The starting design is a 123-residue nanobody directed at an Hpt domain-containing protein from a Xanthomonadales bacterium.

Target: MSTDQALLELYFESLANRRGELQRGWDELRTGVGDEATVQRIKNHLHQLAGSAGAYGFAGLGDAARTLELVCADWLGAESAARDDVDRFSRRSQGDFDELDYQLEFVLQRAASA

Starting nanobody: QVQLVESGGGLAKPGGSLRLSCVATGTSSDILFMGWYRQAPGKDRELVAEIMPVGIKRYADSVKGRFTISRDDAKNAVYLQMSDLKSEDTAVYYCNIPILGERRRRRSVLKYWGQGTRVTVSS

The two are predicted to dock like this:
Amino acid sequence: MSTDQALLELYFESLANRRGELQRGWDELRTGVGDEATVQRIKNHLHQLAGSAGAYGFAGLGDAARTLELVCADWLGAESAARDDVDRFSRRSQGDFDELDYQLEFVLQRAASA
Amino acid sequence: QVQLVESGGGLAKPGGSLRLSCVATGTSSDILFMGWYRQAPGKDRELVAEIMPVGIKRYADSVKGRFTISRDDAKNAVYLQMSDLKSEDTAVYYCNIPILGERRRRRSVLKYWGQGTRVTVSS
């Protein structure tokens, strides 16, 4: 296995794990059990995702991650009294999350998963 | 609508060479992964080679050093140069491209397959 091939397989494992964390975090927001720490955790995953996707040529994934990252940052930066509840935040941001998850699915499609 | 057209298959002798081509038409979406798969009679379809947008390549162990995958993004084409062919390489070869699309009115990633091109390696 070449160095490039081995590195790519590790990256795909990392992406799959991150997708699971993002889905779980988003579910917490949708059900109203999440909080500011949940949004911060999601934002941190998105930051790392956006930073790495370009190196592999996954521009659509990187753009979707950065878009949702900024949405999370805006919510986190608002004064507490001006913030939506997390379930309301997730509903108005669901389109951005769906696009991100769609891009993750696209990248994770591989022959091995036939 | 998306169409994949494979060509270049045929009969070869052991040790011979063939070059497979696949051209994708009917998509405006970026194409990230391009791959060649094969299916021998009575066996499951298996990956032969896959190429990424930045040129990273992946090969099945059975073809490493003998087959080379390449892509031409201007033509939405993927190629498989097969050298030192063996009887075990006899199969129908398919190209595959995942595309962002819809399935049952939901956004989905769809895998598109060509019709296949047959490669027969025999003395």

Residues are numbered sequentially along each chain, not by an antibody scheme. The nanobody's CDR1 rests on target Phe58 and Phe106, CDR2 covers target Leu8 and the stretch from Tyr56 to Phe58, and CDR3 lies along the helix bearing target Glu99, Tyr102 and Phe106. All structures and binding changes here are computed, not measured.

Each design puts substitutions into the template, the best nanobody so far, and is carried forward only if predicted to improve on it.

## Design 1

Leu32Gln changes a CDR1 residue packed against target Phe58 and Phe106, and Lys111Asp a CDR3 residue against target Gln109. Together they seem, in the model, favorable to binding, and this becomes the template.

Gln32 only grazes the target, and Asp111 has no stable contact. Nanobody Phe33 trades target Phe12 for Phe106, while nanobody Arg58 is no longer close to target Arg110. Relieving that like-charge repulsion may help.

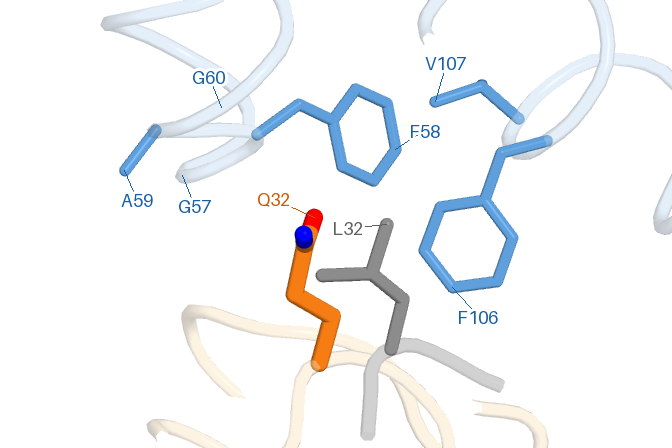
Leu32Gln near target Gly57, Phe58 and Phe106, with the old side chain gray, the new one orange and target residues blue. Here and below, any dashes link polar atoms that lie close in one sampled model; some don't hold up in repeat predictions, and the text doesn't count them.

## Design 2

Met52Leu alters a CDR2 contact with target Leu8 and Phe12. In CDR3, Pro98Val and Val109Phe replace residues touching target Phe106, and Ser108Arg one now without a steady partner. The target is predicted to be bound better, so all four enter the template.

Leu52 meets target Leu8 and Phe58, and Val98 keeps Phe106. Arg108 forms a salt bridge with target Glu99, while Phe109 spans target Tyr102, Gln103 and Phe106, its backbone hydrogen-bonding to Tyr102. Added aromatic packing and charge pairing plausibly contribute, though no substitution is isolated.

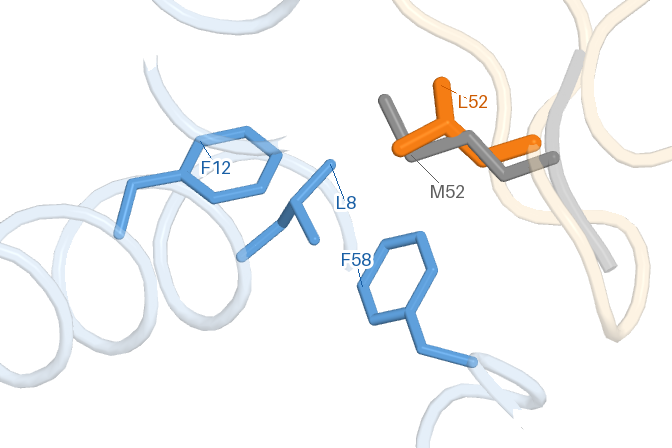
Met52Leu beside target Leu8, Phe12 and Phe58.

## Design 3

Pro53Ser replaces a CDR2 residue lying on target Gly57 and Phe58, and Arg107Gln a CDR3 residue salt-bridged to target Asp63. The predicted consequence for complex formation is negligible, and the template stays.

Both new residues barely reach the target, but nanobody Arg106 now leans on target Glu99, perhaps compensating.

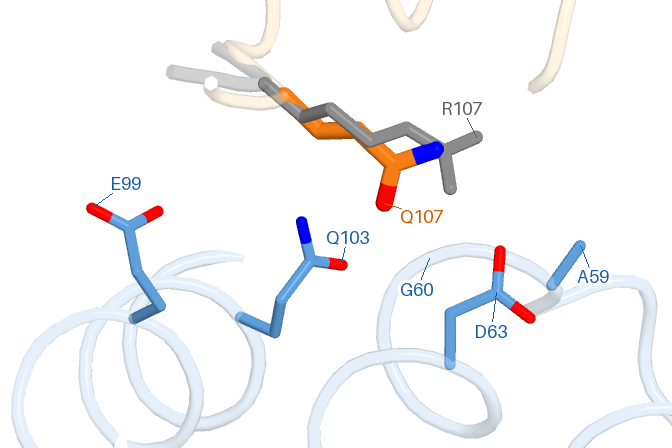
Arg107Gln near target Asp63, Glu99 and Gln103.

## Design 4

Phe33Gln, Leu52Met and Val98Asp change residues that together cover target Leu8, Phe58, Phe106 and Arg110, while Arg108Val replaces a partner of target Glu99. Against the template, they sharply lower predicted affinity.

No reliable binding mode emerges, so contacts cannot be read. Polar groups facing the target's phenylalanines are probably costly, as may be the removal of a salt bridge.

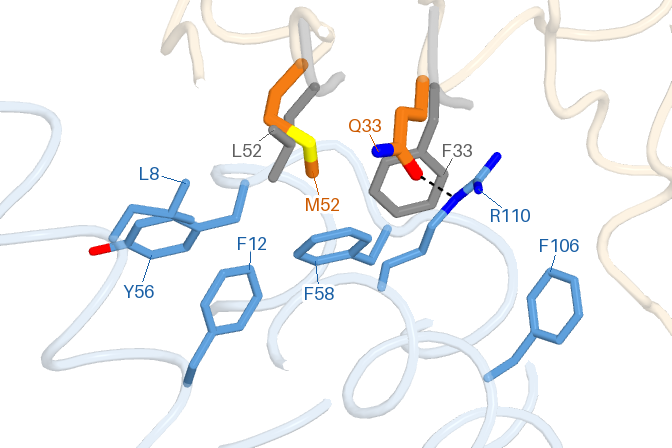
Leu52Met and Phe33Gln near target Leu8, Phe58 and Phe106.

## Design 5

Arg103Val changes a CDR3 residue with no lasting target contact, and Arg107Gln again replaces the partner of target Asp63. The pair seems inconsequential for predicted binding and is not kept.

Val103 also stays clear, and nanobody Arg106 again meets target Glu99. The bridge to Asp63 appears dispensable.

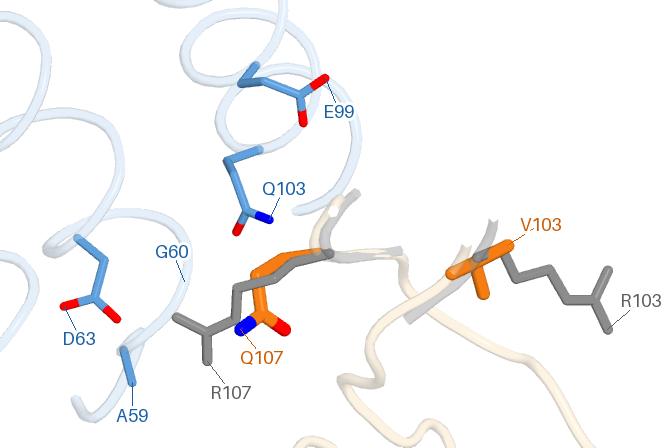
Arg107Gln and Arg103Val, with target Asp63, Glu99 and Gln103.

## Design 6

Phe33Leu alters the contact with target Phe58, Phe106 and Arg110. Leu52Phe and Ile56Val change residues sharing target Leu8, and Arg106Ser one that skims target Glu99. The target is expected to be bound far worse than by the template.

Phe52 adds target Phe12, but Leu33 loses target Phe58 and Val56 loses target Tyr56. The smaller side chains probably leave these rings poorly covered.

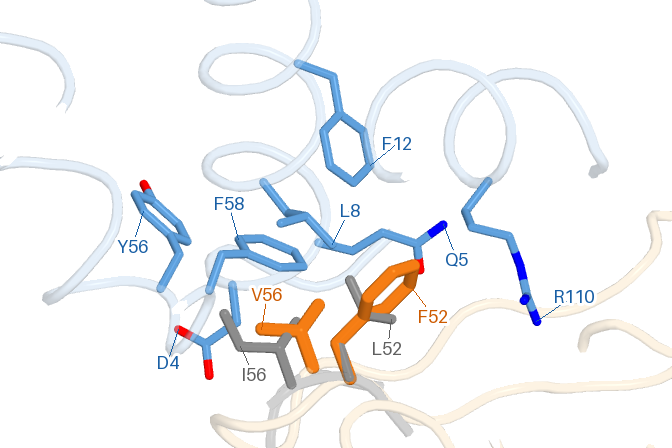
Leu52Phe and Ile56Val among target Leu8, Phe12, Tyr56 and Phe58.

## Design 7

In CDR3, Leu100Tyr and Arg106Glu replace residues brushing target Gln103 and Glu99, respectively, and Arg107Ser the partner of target Asp63. The computed consequence is a large loss of binding.

Tyr100 hydrogen-bonds to target Glu99 and Gln103, yet Glu106 makes no stable contact and Ser107 hardly any. Removing two positive charges and adding a negative one near the target's acids may outweigh the new bonds.

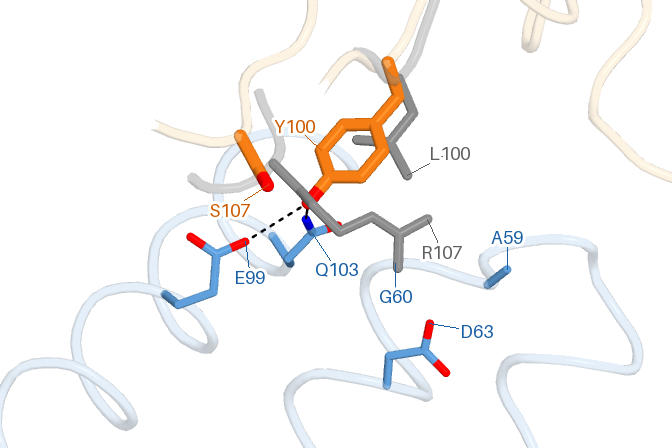
Arg107Ser and Leu100Tyr near target Asp63, Glu99 and Gln103.

## Design 8

Pro53Ser, at target Gly57 and Phe58, joins Phe109Pro, at target Tyr102, Gln103 and Phe106, and Leu110Phe, at a position without steady contact. Relative to the template, they lower predicted affinity.

Ser53 barely touches the target and Phe110 stays clear. Pro109 loses target Gln103 and the backbone hydrogen bond to Tyr102. Proline has neither an aromatic ring nor an amide hydrogen, which may explain the decline.

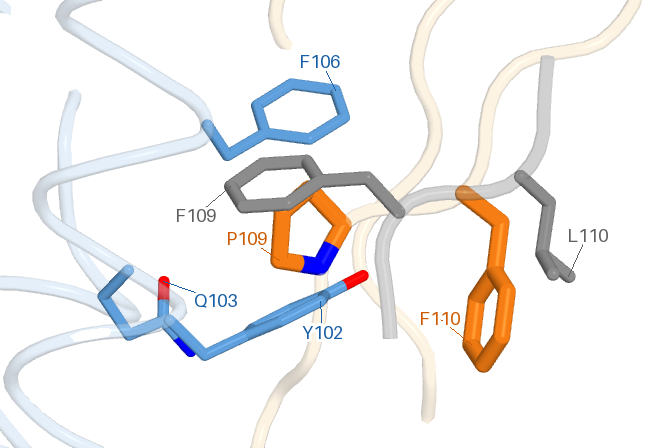
Phe109Pro and Leu110Phe, with target Tyr102, Gln103 and Phe106.

## Design 9

Leu52Val and Ile56Val shorten residues covering target Leu8, Tyr56 and Phe58. Tyr59Thr changes a light contact with target Gln5, and Arg107Val the partner of target Asp63. In the model, the set seems strongly unfavorable to binding.

Both CDR2 valines keep target Leu8, but Val52 loses Phe58 and Val56 loses Tyr56, suggesting they are too short. Thr59 and Val107 only graze the surface.

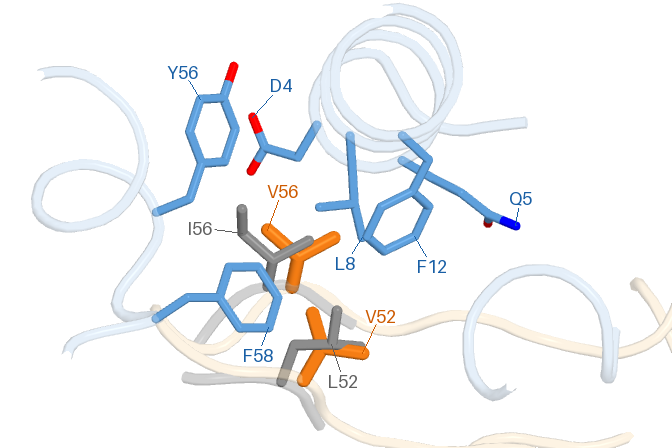
Ile56Val and Leu52Val around target Leu8, Tyr56 and Phe58.

## Design 10

Phe33Leu returns at target Phe58, Phe106 and Arg110, with Val54Ala and Ile56Phe, both at target Tyr56, and Leu100Met, loosely beside target Gln103. The target is predicted to be bound much more weakly than by the template.

Ala54, Phe56 and Met100 retain their predecessors' partners. Leu33 again misses target Phe58, and nanobody Glu50 loses its salt bridge to target Arg110. Either could contribute.

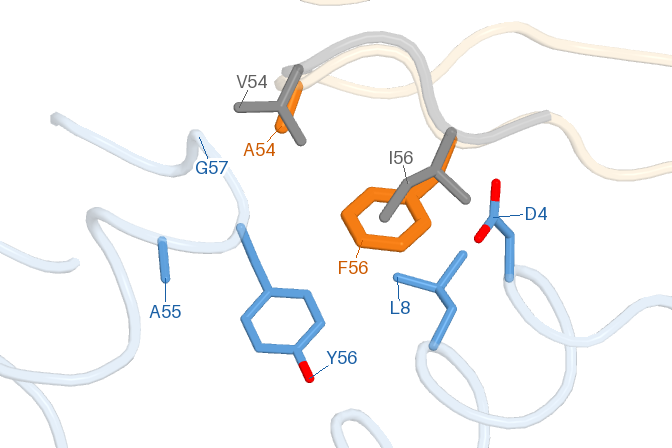
Ile56Phe and Val54Ala near target Asp4, Leu8 and Tyr56.

## Design 11

Ser28Val changes a CDR1 residue without steady target contact. It accompanies Pro53Ser, at target Gly57 and Phe58, and Arg107Gln, at target Asp63. The predicted consequence is a gain in binding, making this the template.

Ser53 now hydrogen-bonds to the backbone of target Gly57, and nanobody Lys64 reaches target Met1. Only Ser28Val distinguishes this from design 3, yet Val28 has no stable contact. Any effect is presumably indirect, perhaps through loop shape.

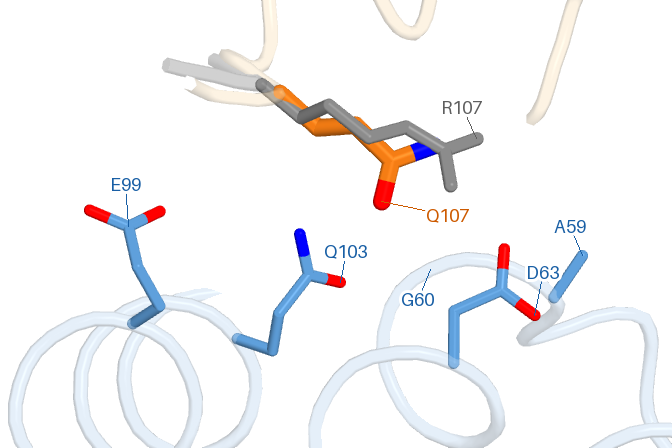
Arg107Gln with target Gly60, Asp63 and Glu99.

## Design 12

Phe33Ile and Phe109Ile replace the two rings sharing target Phe106, and Tyr59Leu a residue whose backbone bonds to target Gln5. From the template's baseline, predicted affinity falls steeply.

The backbone bonds survive, but Ile33 loses target Phe58 and Ile109 loses target Gln103. Hydrophobicity alone seems insufficient without phenylalanine's reach.

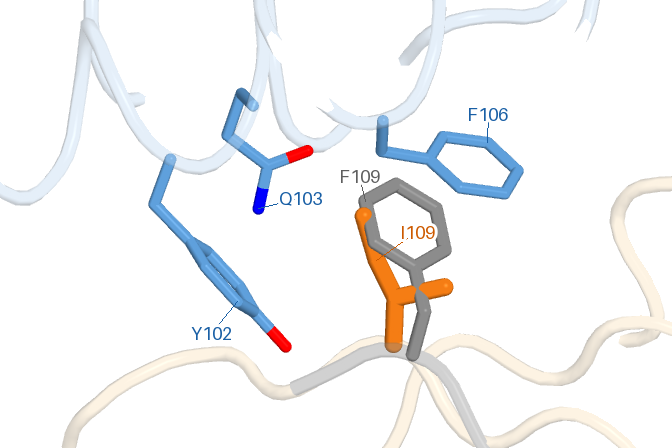
Phe109Ile against target Tyr102, Gln103 and Phe106.

## Design 13

Gln32Glu changes a faint contact with target Gly57, and Leu52Met the residue on target Leu8 and Phe58. The pair seems unfavorable to predicted binding.

Met52 keeps both partners and adds target Tyr56, while Glu32 remains peripheral, so contacts do not explain the loss. A charge near target Phe58 or methionine's flexibility might be costly.

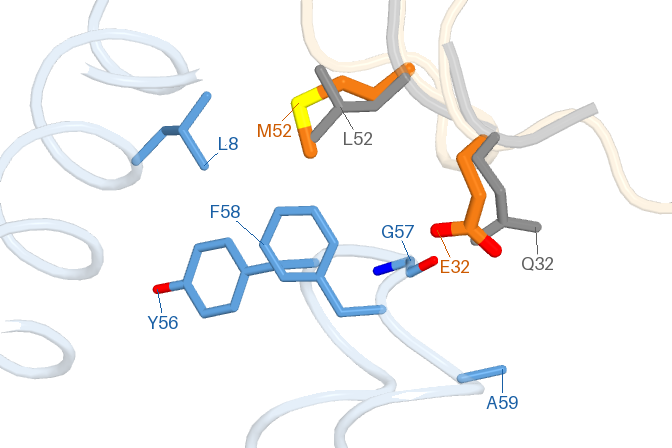
Leu52Met and Gln32Glu near target Leu8, Gly57 and Phe58.

## Design 14

Val54Leu alters packing on target Tyr56 and Gly57, and Tyr59Gly the residue bonded to target Gln5. Val98Trp and Phe109Asn both replace partners of target Phe106. The target is expected to be bound far worse than by the template.

The model finds no convincing placement. Crowding by tryptophan and loss of the phenylalanine ring are possible causes.

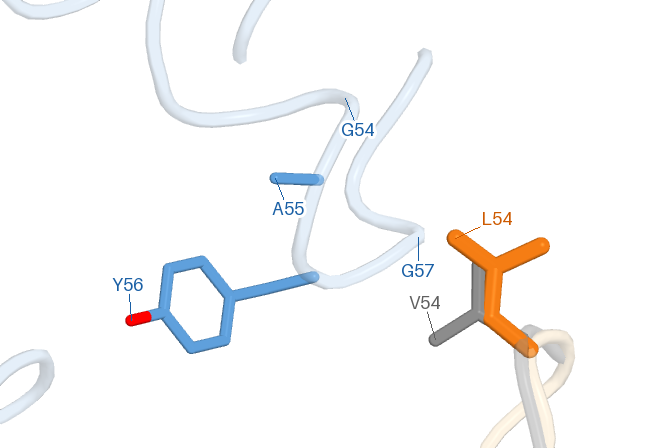
Val54Leu beside target Tyr56 and Gly57.

## Design 15

Val54His changes the same contact with target Tyr56 and Gly57, while Asn96Tyr replaces a CDR3 residue hydrogen-bonded to target Arg110. The computed consequence for complex formation is a large loss.

Again the complex cannot be placed with confidence. Both replacements are bulkier and may not fit.

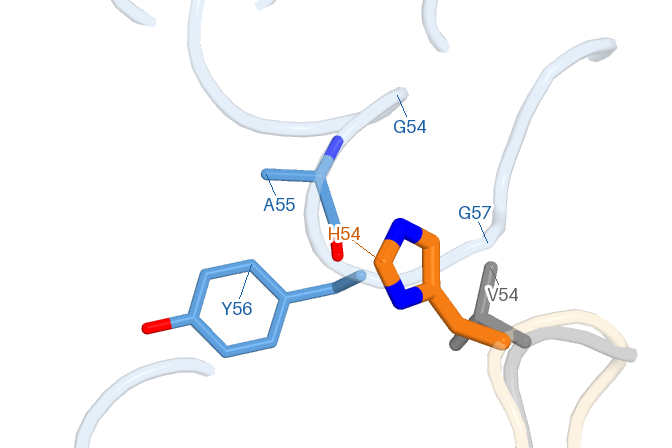
Val54His next to target Tyr56 and Gly57.

## Design 16

Asp30Ser changes a CDR1 residue with no steady partner, while Val98Thr and Phe109Pro alter two contacts with target Phe106. Compared with the template, they greatly lower predicted affinity.

Ser30 stays clear, and Thr98 keeps target Phe106 while hydrogen-bonding to Arg110. Pro109 once more loses target Gln103 and the bond to Tyr102, making it a likely contributor.

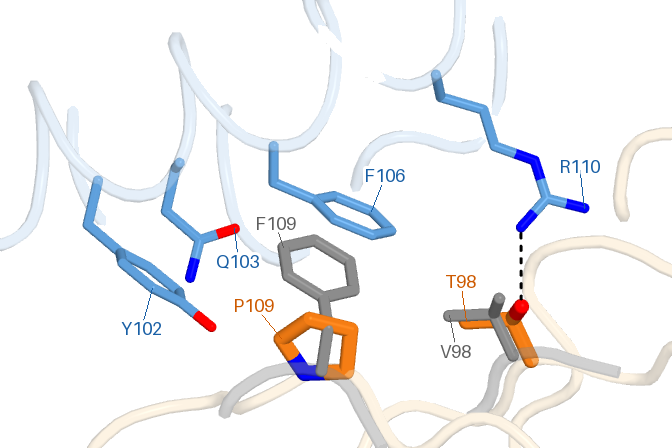
Phe109Pro and Val98Thr near target Tyr102, Phe106 and Arg110.

## What the target favors

Design 11 is the best overall: QVQLVESGGGLAKPGGSLRLSCVATGTVSDIQFMGWYRQAPGKDRELVAEILSVGIKRYADSVKGRFTISRDDAKNAVYLQMSDLKSEDTAVYYCNIVILGERRRRQRFLDYWGQGTRVTVSS

It carries Ser28Val, Leu32Gln, Met52Leu, Pro53Ser, Pro98Val, Arg107Gln, Ser108Arg, Val109Phe and Lys111Asp. It is predicted to bind far better than the starting nanobody, through a confidently modelled interface.

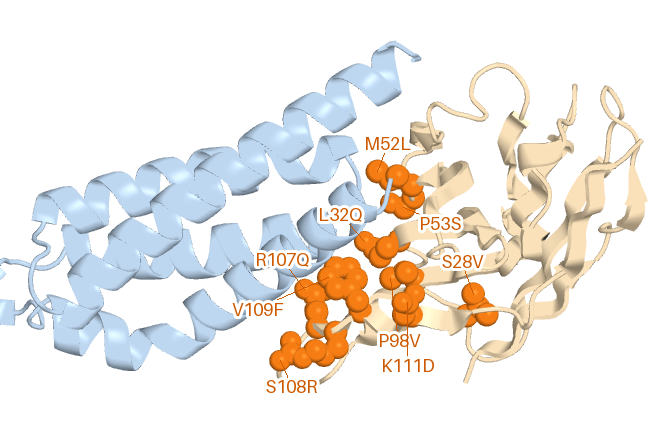
The final complex, with the target pale blue, the nanobody pale orange and side chains that differ from the start as orange spheres.

Since substitutions came in groups, preferences at single positions remain inferences. The predictions favor phenylalanines at nanobody positions 33 and 109, which share target Phe106 and extend to target Phe58 and Tyr102, respectively, with a compact Val98 alongside. In CDR2, they favor aliphatic Leu52, Val54 and Ile56 over target Leu8, Tyr56 and Phe58, with Ser53 bonding to the target's backbone.

Around this hydrophobic core, they favor complementary polar groups: nanobody Arg106 and Arg108 at target Glu99, Arg58 at target Glu9, and Glu50 and Asn96 at target Arg110. A salt bridge to target Asp63 appears optional.

The predictions argue against replacing either phenylalanine with smaller or polar residues, shortening nanobody positions 52 and 56, enlarging positions 54, 96 and 98, or making CDR3 acidic near target Glu99. New hydrogen bonds do not appear to make up for lost core packing.